# Nanobody substitutions against a YkuS family protein

The target was a YkuS family protein from Bacillota.

Target sequence: MNNKIVVENTLNSHIDFLKNSGYDVHKLYQNKNLNNIQSNVYDAIVISSLANTPMSSNNLPNTPIIEAEGKTPEEVYDMIKTNIQ

Starting nanobody (VHH) binder, numbered sequentially along the chain: QVQLQESGGGLVQAGGSLRLSCAASERISSLNTIGWFRQGPGKEREFAAAIFPRLGLTYYADSVKGRFTISRDNDKNTVYLQMNSLKPDDTAVYYCAARRSDVIFIPTGPSKYDYWGQGTQVTVSS

Here is the predicted structure of the unmutated complex.
Amino acid sequence: MNNKIVVENTLNSHIDFLKNSGYDVHKLYQNKNLNNIQSNVYDAIVISSLANTPMSSNNLPNTPIIEAEGKTPEEVYDMIKTNIQ
Amino acid sequence: QVQLQESGGGLVQAGGSLRLSCAASERISSLNTIGWFRQGPGKEREFAAAIFPRLGLTYYADSVKGRFTISRDNDKNTVYLQMNSLKPDDTAVYYCAARRSDVIFIPTGPSKYDYWGQGTQVTVSS
Repeated sequence: MNNKIVVENTLNSHIDFLKNSGYDVHKLYQNKNLNNIQSNVYDAIVISSLANTPMSSNNLPNTPIIEAEGKTPEEVYDMIKTNIQ
Repeated sequence: QVQLQESGGGLVQAGGSLRLSCAASERISSLNTIGWFRQGPGKEREFAAAIFPRLGLTYYADSVKGRFTISRDNDKNTVYLQMNSLKPDDTAVYYCAARRSDVIFIPTGPSKYDYWGQGTQVTVSS
């Protein structure tokens, strides 16, 4: 349990909400491959949509991925809390 | 309730191939993860392979990577495990398992899966 999360850099309102909620938010920038995110460091990865995010089809990260498209910052926060429990 | 039924098990010589099928009672694209666990003689049930059917993303245990291929046919609500280059150590009861979740994650622990089939025996002779 690290209270660290990765959030796509374009999700400004989600980032602000999650920082204010106590998370240590690390940004994921465009063209970065999801598979390069270190396992066991982050509690969750928040992206807009997996279909538009670079990653290898050979490996999903060991870190849960949340798609924020169509979801409020509060909804994403609740999804993180539910999954960490 | 999702019901899962495995088929395709049997006896095969080492180096051979076998294809397992797992038929689901509802649309597999509505499940988060569906995949295969196996339990060899005197061993604990271990993860083999799984697929996230909505996006077709896959994950393999190191022991089967490169030899096993998981795939899906969303129209037939079926997941397949193509097993090539089989070894005696692959001898096990193979179980289809599935879970629902809003989050994209393929867990390897059997306790994370809510729905299970009855299993199909695969025996690889030397």

Every structure and every verdict on binding here came from a prediction of the interface, not from a measurement.

## Step 1

With tyrosine in place of Leu55 and isoleucine in place of Val103, the modelled interface improved over the starting design. In the binder's CDR2, Leu55 had rested against target Leu50; tyrosine kept that contact, reached Ala51 and Glu67, and hydrogen-bonded to the latter, although binder Arg54 lost its salt bridge to the same glutamate. In CDR3, Ile103 stayed on target Ile66 and Asn83 but left Pro64. Neither substitution could be credited alone, and both went into the template, the design on which the next step was built.

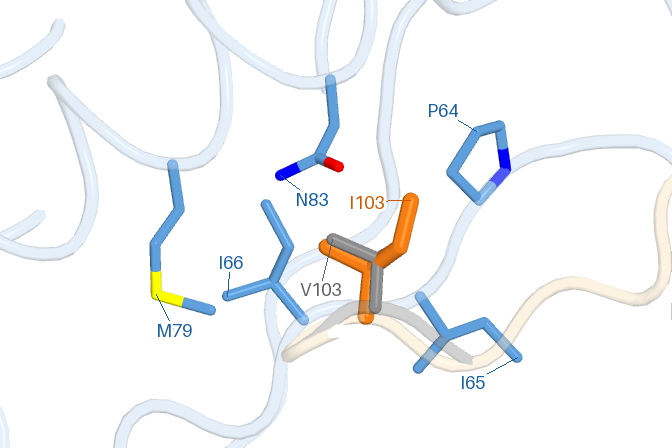
Isoleucine (orange) in place of Val103 (gray), with target residues including Pro64, Ile66 and Asn83 in blue. In every panel, a dashed line is a polar contact in that particular model; the text follows the consensus of the predictions, so the two can differ.

## Step 2

Leucine in place of Ile103 and threonine in place of Phe105 made the modelled interface deteriorate sharply. In the template's CDR3, Ile103 lay against target Ile66 and Asn83, and Phe105 against target Asn62 and Pro64. The variant could not be placed reliably, so either the altered branching or the missing ring may have been responsible.

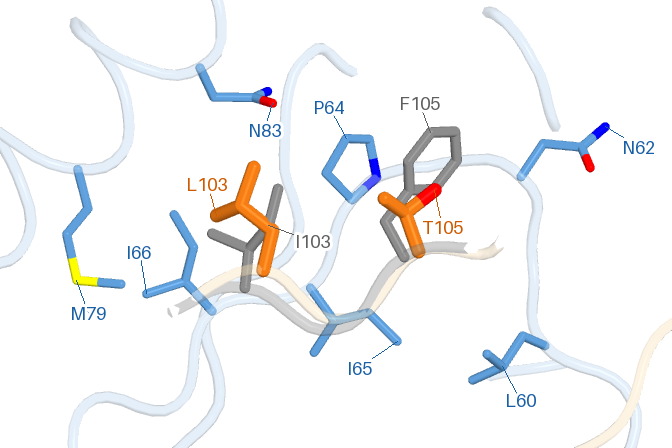
Leucine in place of Ile103 and threonine in place of Phe105, near target Asn62, Pro64, Ile66 and Asn83.

## Step 3

Threonine went in place of Ile104, and the modelled interface deteriorated greatly. This CDR3 isoleucine had touched target Leu50, Leu60, Ile65 and Glu67, while its backbone hydrogen-bonded to that of Ile65, a strand residue. No dependable pose emerged with threonine. It shares isoleucine's beta branch but is smaller and polar, which probably suited this largely hydrophobic patch poorly.

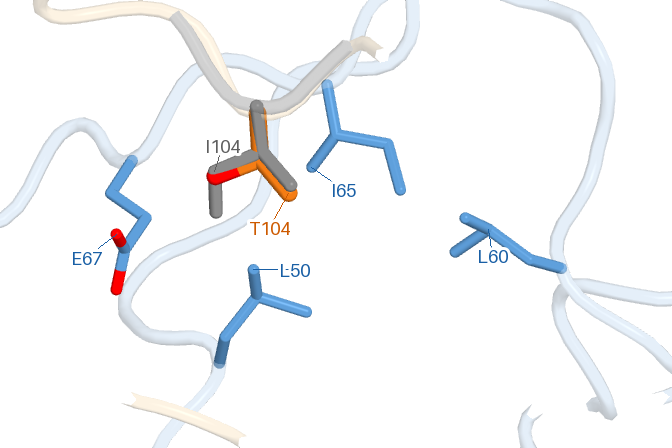
Threonine in place of Ile104, among target Leu50, Leu60, Ile65 and Glu67.

## Step 4

Valine in place of Thr58, together with methionine in place of Ile104, caused a large deterioration of the modelled interface. Thr58 in CDR2 had only grazed target Asn58, whereas Ile104 had nestled among target Leu50, Leu60 and Ile65. That made methionine the likelier cause, but the variant's pose was too uncertain to offer evidence.

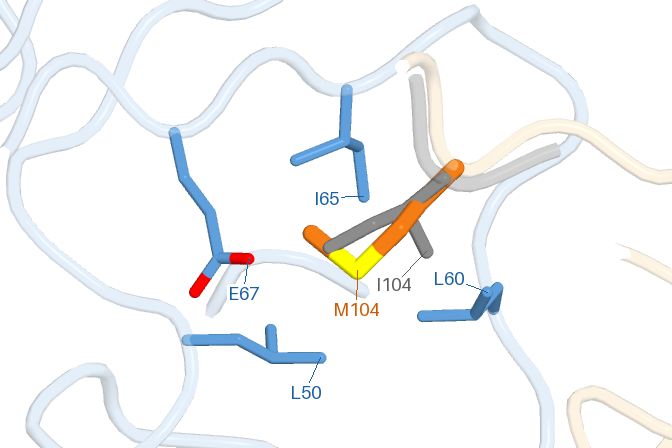
Methionine in place of Ile104, beside target Leu50, Leu60, Ile65 and Glu67.

## Step 5

With glycine in place of Tyr55 and valine in place of Ile103, the modelled interface deteriorated severely, and no trustworthy pose remained. Glycine had no side chain to replace tyrosine's contacts with target Leu50, Ala51 and Glu67, and may also have loosened CDR2. Valine had already sat against target Ile66 and Asn83 in the starting design, so suspicion fell mainly on glycine.

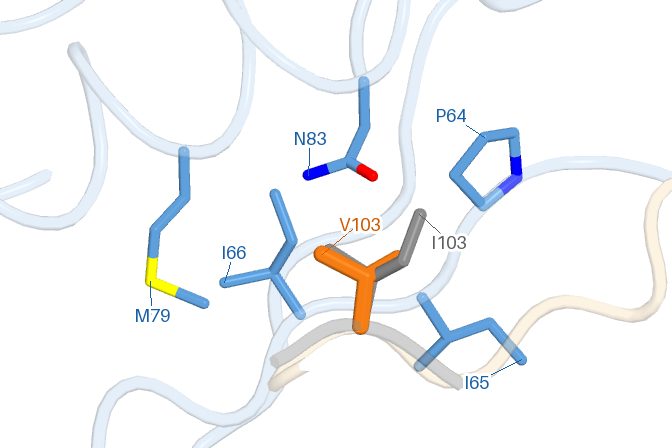
Valine in place of Ile103, near target Pro64, Ile66, Met79 and Asn83.

## Step 6

Valine in place of Ile103 was paired with leucine in place of Ile104, and the modelled interface deteriorated. Val103 kept target Ile66 and Asn83 and regained Pro64. Leu104 preserved the backbone hydrogen bond to target Ile65 but no longer reached Leu60. Binder Phe52 and Leu57 picked up target Leu60 and Leu50, respectively, apparently without making up the difference.

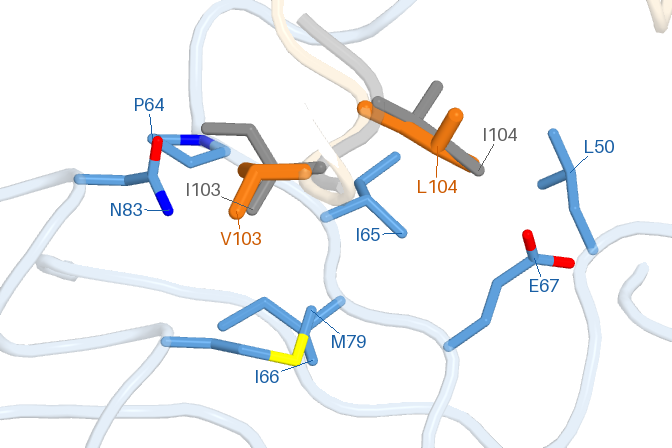
Valine in place of Ile103 and leucine in place of Ile104, with target Leu50, Ile65, Ile66 and Asn83.

## Step 7

Methionine in place of Ile104 and glycine in place of Phe105 led the modelled interface to deteriorate steeply. The pair replaced the branched side chain beside target Leu50 and Ile65 with a flexible one, and removed the ring that had covered target Asn62 and Pro64. The binder's position became too uncertain to read new contacts.

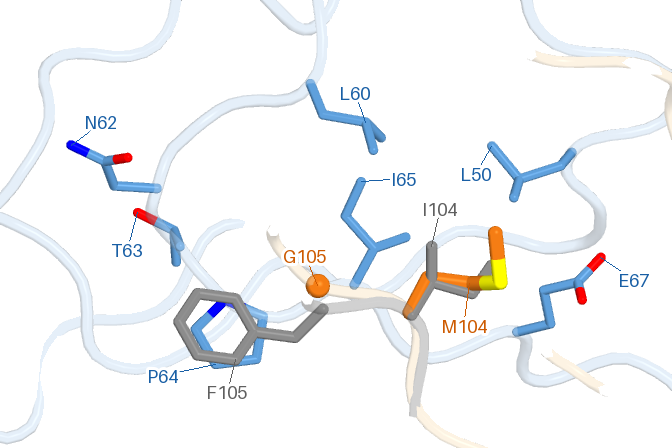
Methionine in place of Ile104 and glycine in place of Phe105, near target Leu50, Asn62, Pro64 and Ile65.

## Step 8

Methionine in place of Ile104 was tried alone, and the modelled interface deteriorated greatly. The backbone hydrogen bond to target Ile65 survived, but the side chain lost target Leu60, and binder Tyr55 stopped packing against target Glu67. Binder Phe52, Leu57 and Ile103 gained contacts with target Leu60, Leu50 and Pro64, respectively. Hydrophobicity alone therefore seemed insufficient at position 104, where a long, unbranched chain probably fitted less snugly.

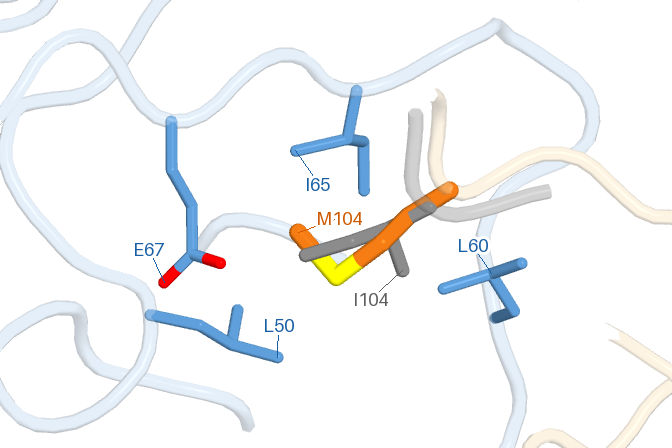
Methionine in place of Ile104, surrounded by target Leu50, Leu60, Ile65 and Glu67.

## Step 9

Leucine in place of Ile104, on its own, made the modelled interface deteriorate, though less than methionine had. It too kept target Leu50, Ile65 and Glu67 and lost Leu60, with the same gains elsewhere. Since leucine and isoleucine are isomers, the result pointed to shape. Isoleucine's beta branch may favor the extended backbone that pairs with the target strand.

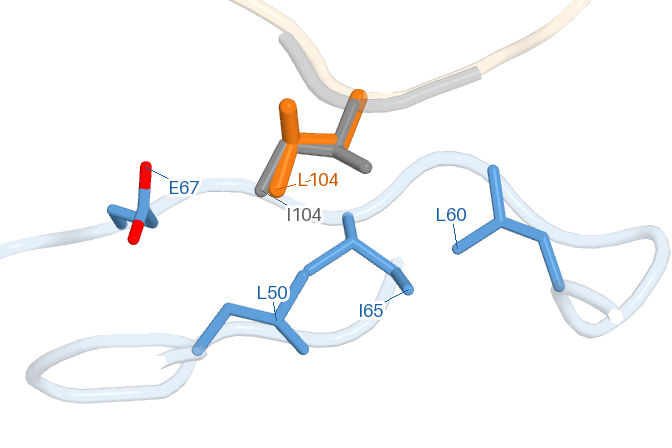
Leucine in place of Ile104, with target Leu50, Leu60, Ile65 and Glu67.

## Step 10

With asparagine in place of Leu57 and leucine in place of Thr58, both in CDR2, the modelled interface deteriorated. Leu57 had lain against target Asn58 and Leu60, and asparagine retained only Leu60. The new leucine, like the threonine before it, merely brushed target Asn58. A polar amide beside a target leucine may have been unfavorable, but the substitutions were not separated.

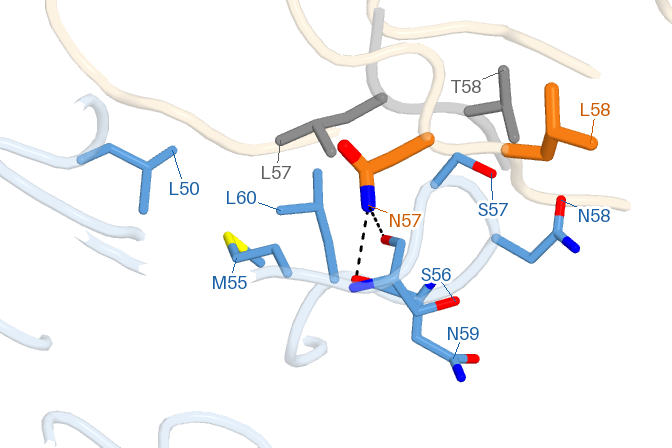
Asparagine in place of Leu57 and leucine in place of Thr58, near target Met55, Ser57, Asn58 and Leu60.

## Step 11

Leucine went in place of Ile106, and the modelled interface improved greatly. This CDR3 position had touched only target Leu60 and now reached Asn62 as well. Binder Phe52 gained contact with target Leu60 as Ile104 gave it up, and binder Thr58 began hydrogen-bonding to target Ser57. Moving the branch one carbon outward seemed to let both CDRs settle better against the target loop. This variant became the template.

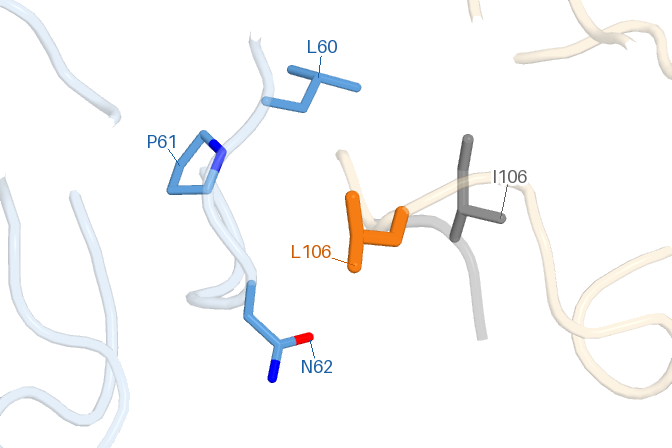
Leucine in place of Ile106, beside target Leu60, Pro61 and Asn62.

## Step 12

Proline in place of Arg54 and phenylalanine in place of Tyr55 brought a large deterioration of the modelled interface. In the current template both CDR2 residues engaged target Glu67, arginine through a restored salt bridge and tyrosine through a hydrogen bond. Proline made no lasting contact, and phenylalanine lay on target Leu50 and Met55. Binder Thr58 also lost its backbone pairing with target Asn58. Leaving Glu67 without these partners, or constraining the loop with proline, could have explained the result.

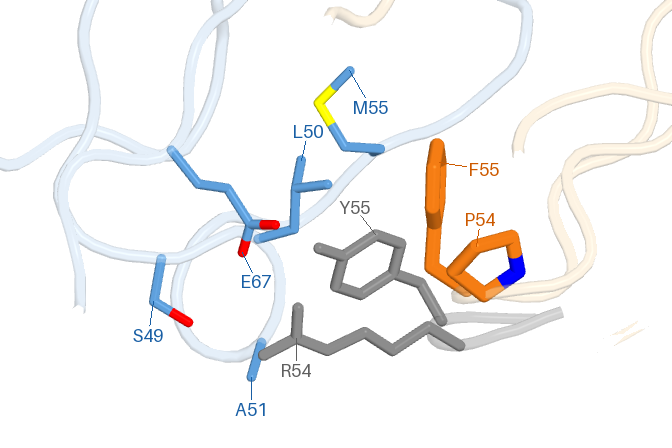
Proline in place of Arg54 and phenylalanine in place of Tyr55, near target Leu50, Met55 and Glu67.

## Step 13

With glutamate in place of Tyr59, the modelled interface deteriorated sharply. The CDR2 tyrosine had leaned on target Asn58 and Leu60, whereas glutamate found no stable partner. Binder Phe52 also let go of target Leu60, and Thr58 stopped hydrogen-bonding to target Ser57. The ring had probably helped seat CDR2 in a way that a flexible, charged side chain could not.

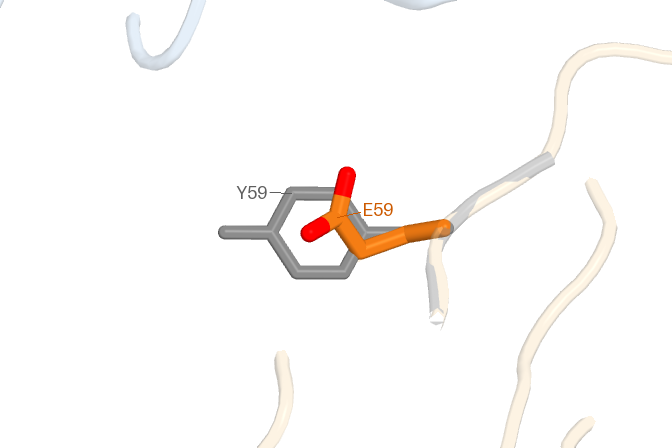
Glutamate in place of Tyr59, with the old binder laid onto the new pose and no target residue near enough to draw.

## Step 14

Phenylalanine in place of Leu57 left the modelled interface essentially unchanged. The ring kept target Met55 and exchanged Leu60 for Leu50. Binder Tyr60, in the framework, gained contact with target Ser57, while Thr58 lost its backbone hydrogen bond to that serine and Ile104 lost target Glu67. Gains and losses appeared to cancel, and the template kept its leucine.

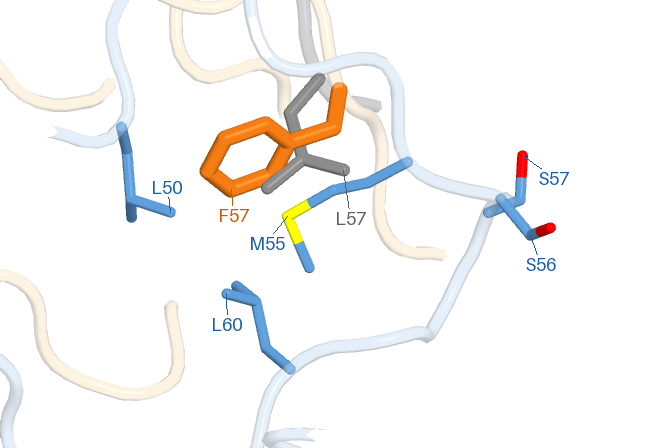
Phenylalanine in place of Leu57, among target Leu50, Met55, Ser57 and Leu60.

## Step 15

Leucine in place of Tyr55 was combined with tyrosine in place of Leu57, and the modelled interface improved. Position 55 gave up target Glu67 and kept Leu50. Tyr57 retained target Met55 and Leu60, added Leu50, and hydrogen-bonded to the target backbone at Leu50 and Thr53. Comparison with phenylalanine in step 14 suggested that the hydroxyl mattered, although the accompanying substitution left this unproven. Both entered the template.

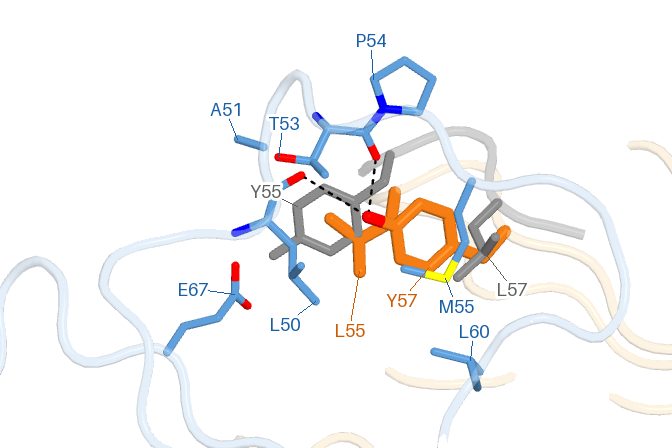
Leucine in place of Tyr55 and tyrosine in place of Leu57, with target Leu50, Thr53, Met55, Leu60 and Glu67.

## Step 16

Arginine in place of Thr58 and threonine in place of Ile104 made the modelled interface deteriorate. Arg58 had a backbone hydrogen bond to target Ser57 but lacked the old backbone pairing with Asn58. Thr104 stayed hydrogen-bonded to target Ile65, yet traded its packing against Leu60, Ile65 and Glu67 for Leu50 alone. This echoed step 3, though arginine may have contributed.

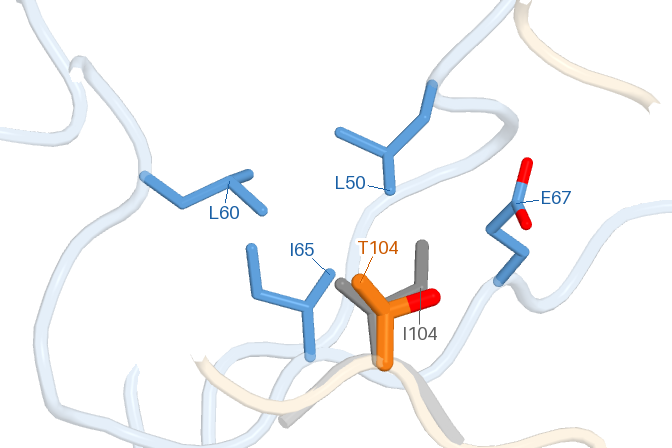
Threonine in place of Ile104, near target Leu50, Leu60, Ile65 and Glu67.

## Step 17

With proline in place of Tyr57 and serine in place of Tyr59, the modelled interface deteriorated severely. Pro57 touched only target Leu60, forfeiting the packing on Leu50 and Met55 and the hydrogen bonds to the target backbone. Ser59 lost target Asn58 and found nothing steady instead. The binder shifted on the target, plausibly because CDR2 had lost the support of both rings.

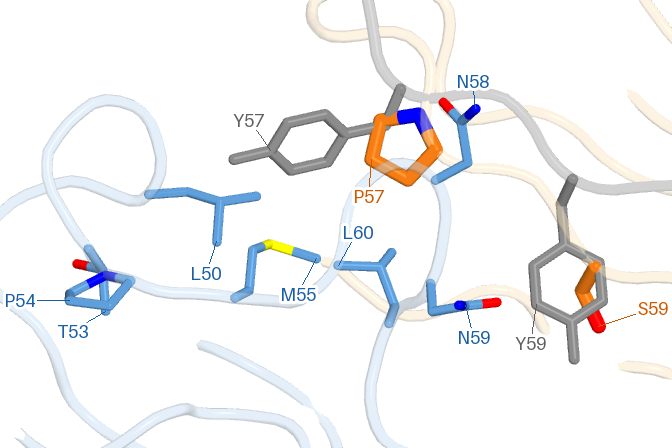
Proline in place of Tyr57 and serine in place of Tyr59, near target Leu50, Thr53, Met55, Asn58 and Leu60.

## Step 18

Valine went in place of Ile103 and tyrosine in place of Leu106, and the modelled interface deteriorated. In this template Ile103 reached target Ile66 and the helix residues Met79, Asn83 and Ile84; the shorter valine missed Met79. Tyr106 kept target Leu60 and Asn62 but lost Pro61. Too little bulk at one site or too much at the other could have been the cause.

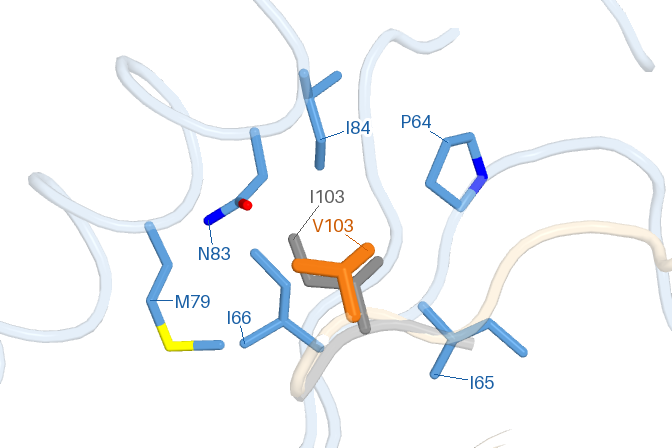
Valine in place of Ile103, beside target Ile66, Met79, Asn83 and Ile84.

## Step 19

Asparagine in place of Leu106 caused the modelled interface to deteriorate. Leucine had fitted against target Leu60, Pro61 and Asn62, while asparagine instead hydrogen-bonded to Asn62 and the backbone of Leu60. The side chains are similar in size, so the new bonds apparently did not repay the lost nonpolar packing and the cost of removing water from an amide.

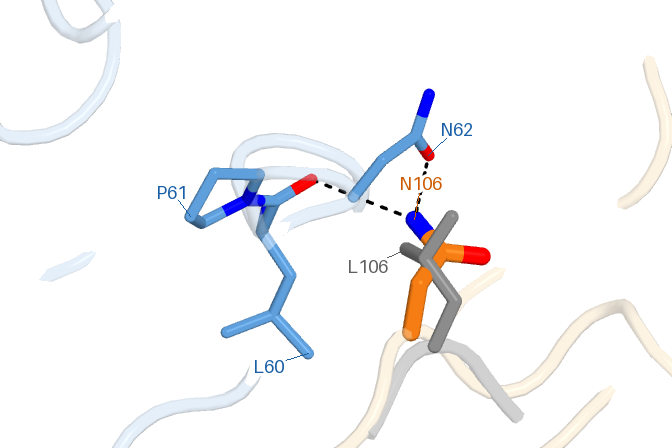
Asparagine in place of Leu106, with target Leu60, Pro61 and Asn62.

## The resulting design and the target's preferences

The best design was the template from step 15, whose modelled interface was confidently predicted and greatly improved over the start. It carried tyrosine in place of Leu57, isoleucine in place of Val103 and leucine in place of Ile106; position 55 had returned to leucine.

Final sequence: QVQLQESGGGLVQAGGSLRLSCAASERISSLNTIGWFRQGPGKEREFAAAIFPRLGYTYYADSVKGRFTISRDNDKNTVYLQMNSLKPDDTAVYYCAARRSDIIFLPTGPSKYDYWGQGTQVTVSS

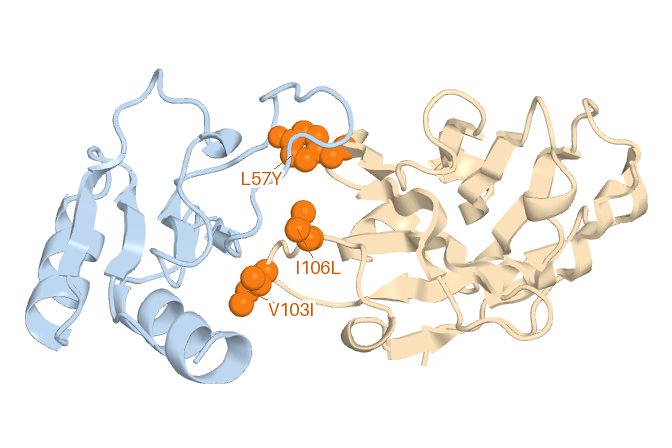
The whole final complex, with the target pale blue, the binder pale orange and the side chains that differ from the start as orange spheres.

In CDR3, the predictions favored hydrophobic side chains of particular shapes. Isoleucine suited position 104, pairing its backbone with target Ile65 and packing beside it. Leucine suited position 106, against the target loop from Leu60 to Asn62, and gave the only improvement traced to a single substitution. Ile103 reached the target helix and Phe105 covered target Pro64, though neither position was varied alone.

In CDR2, the predictions favored tyrosine at 57, with its ring on target Leu50, Met55 and Leu60 and its hydroxyl able to reach the target backbone, and tyrosine at 59 against target Asn58. The best design also kept Arg54 opposite target Glu67, Phe52 on target Leu60, and Thr58 and framework Tyr60 along target Ser57 and Asn58. Position 55 accommodated leucine or tyrosine over target Leu50.

The predictions argued most directly against threonine, methionine or leucine at 104, glutamate at 59 and asparagine at 106. On the weaker evidence of paired substitutions, they also favored keeping glycine and proline out of the contact positions.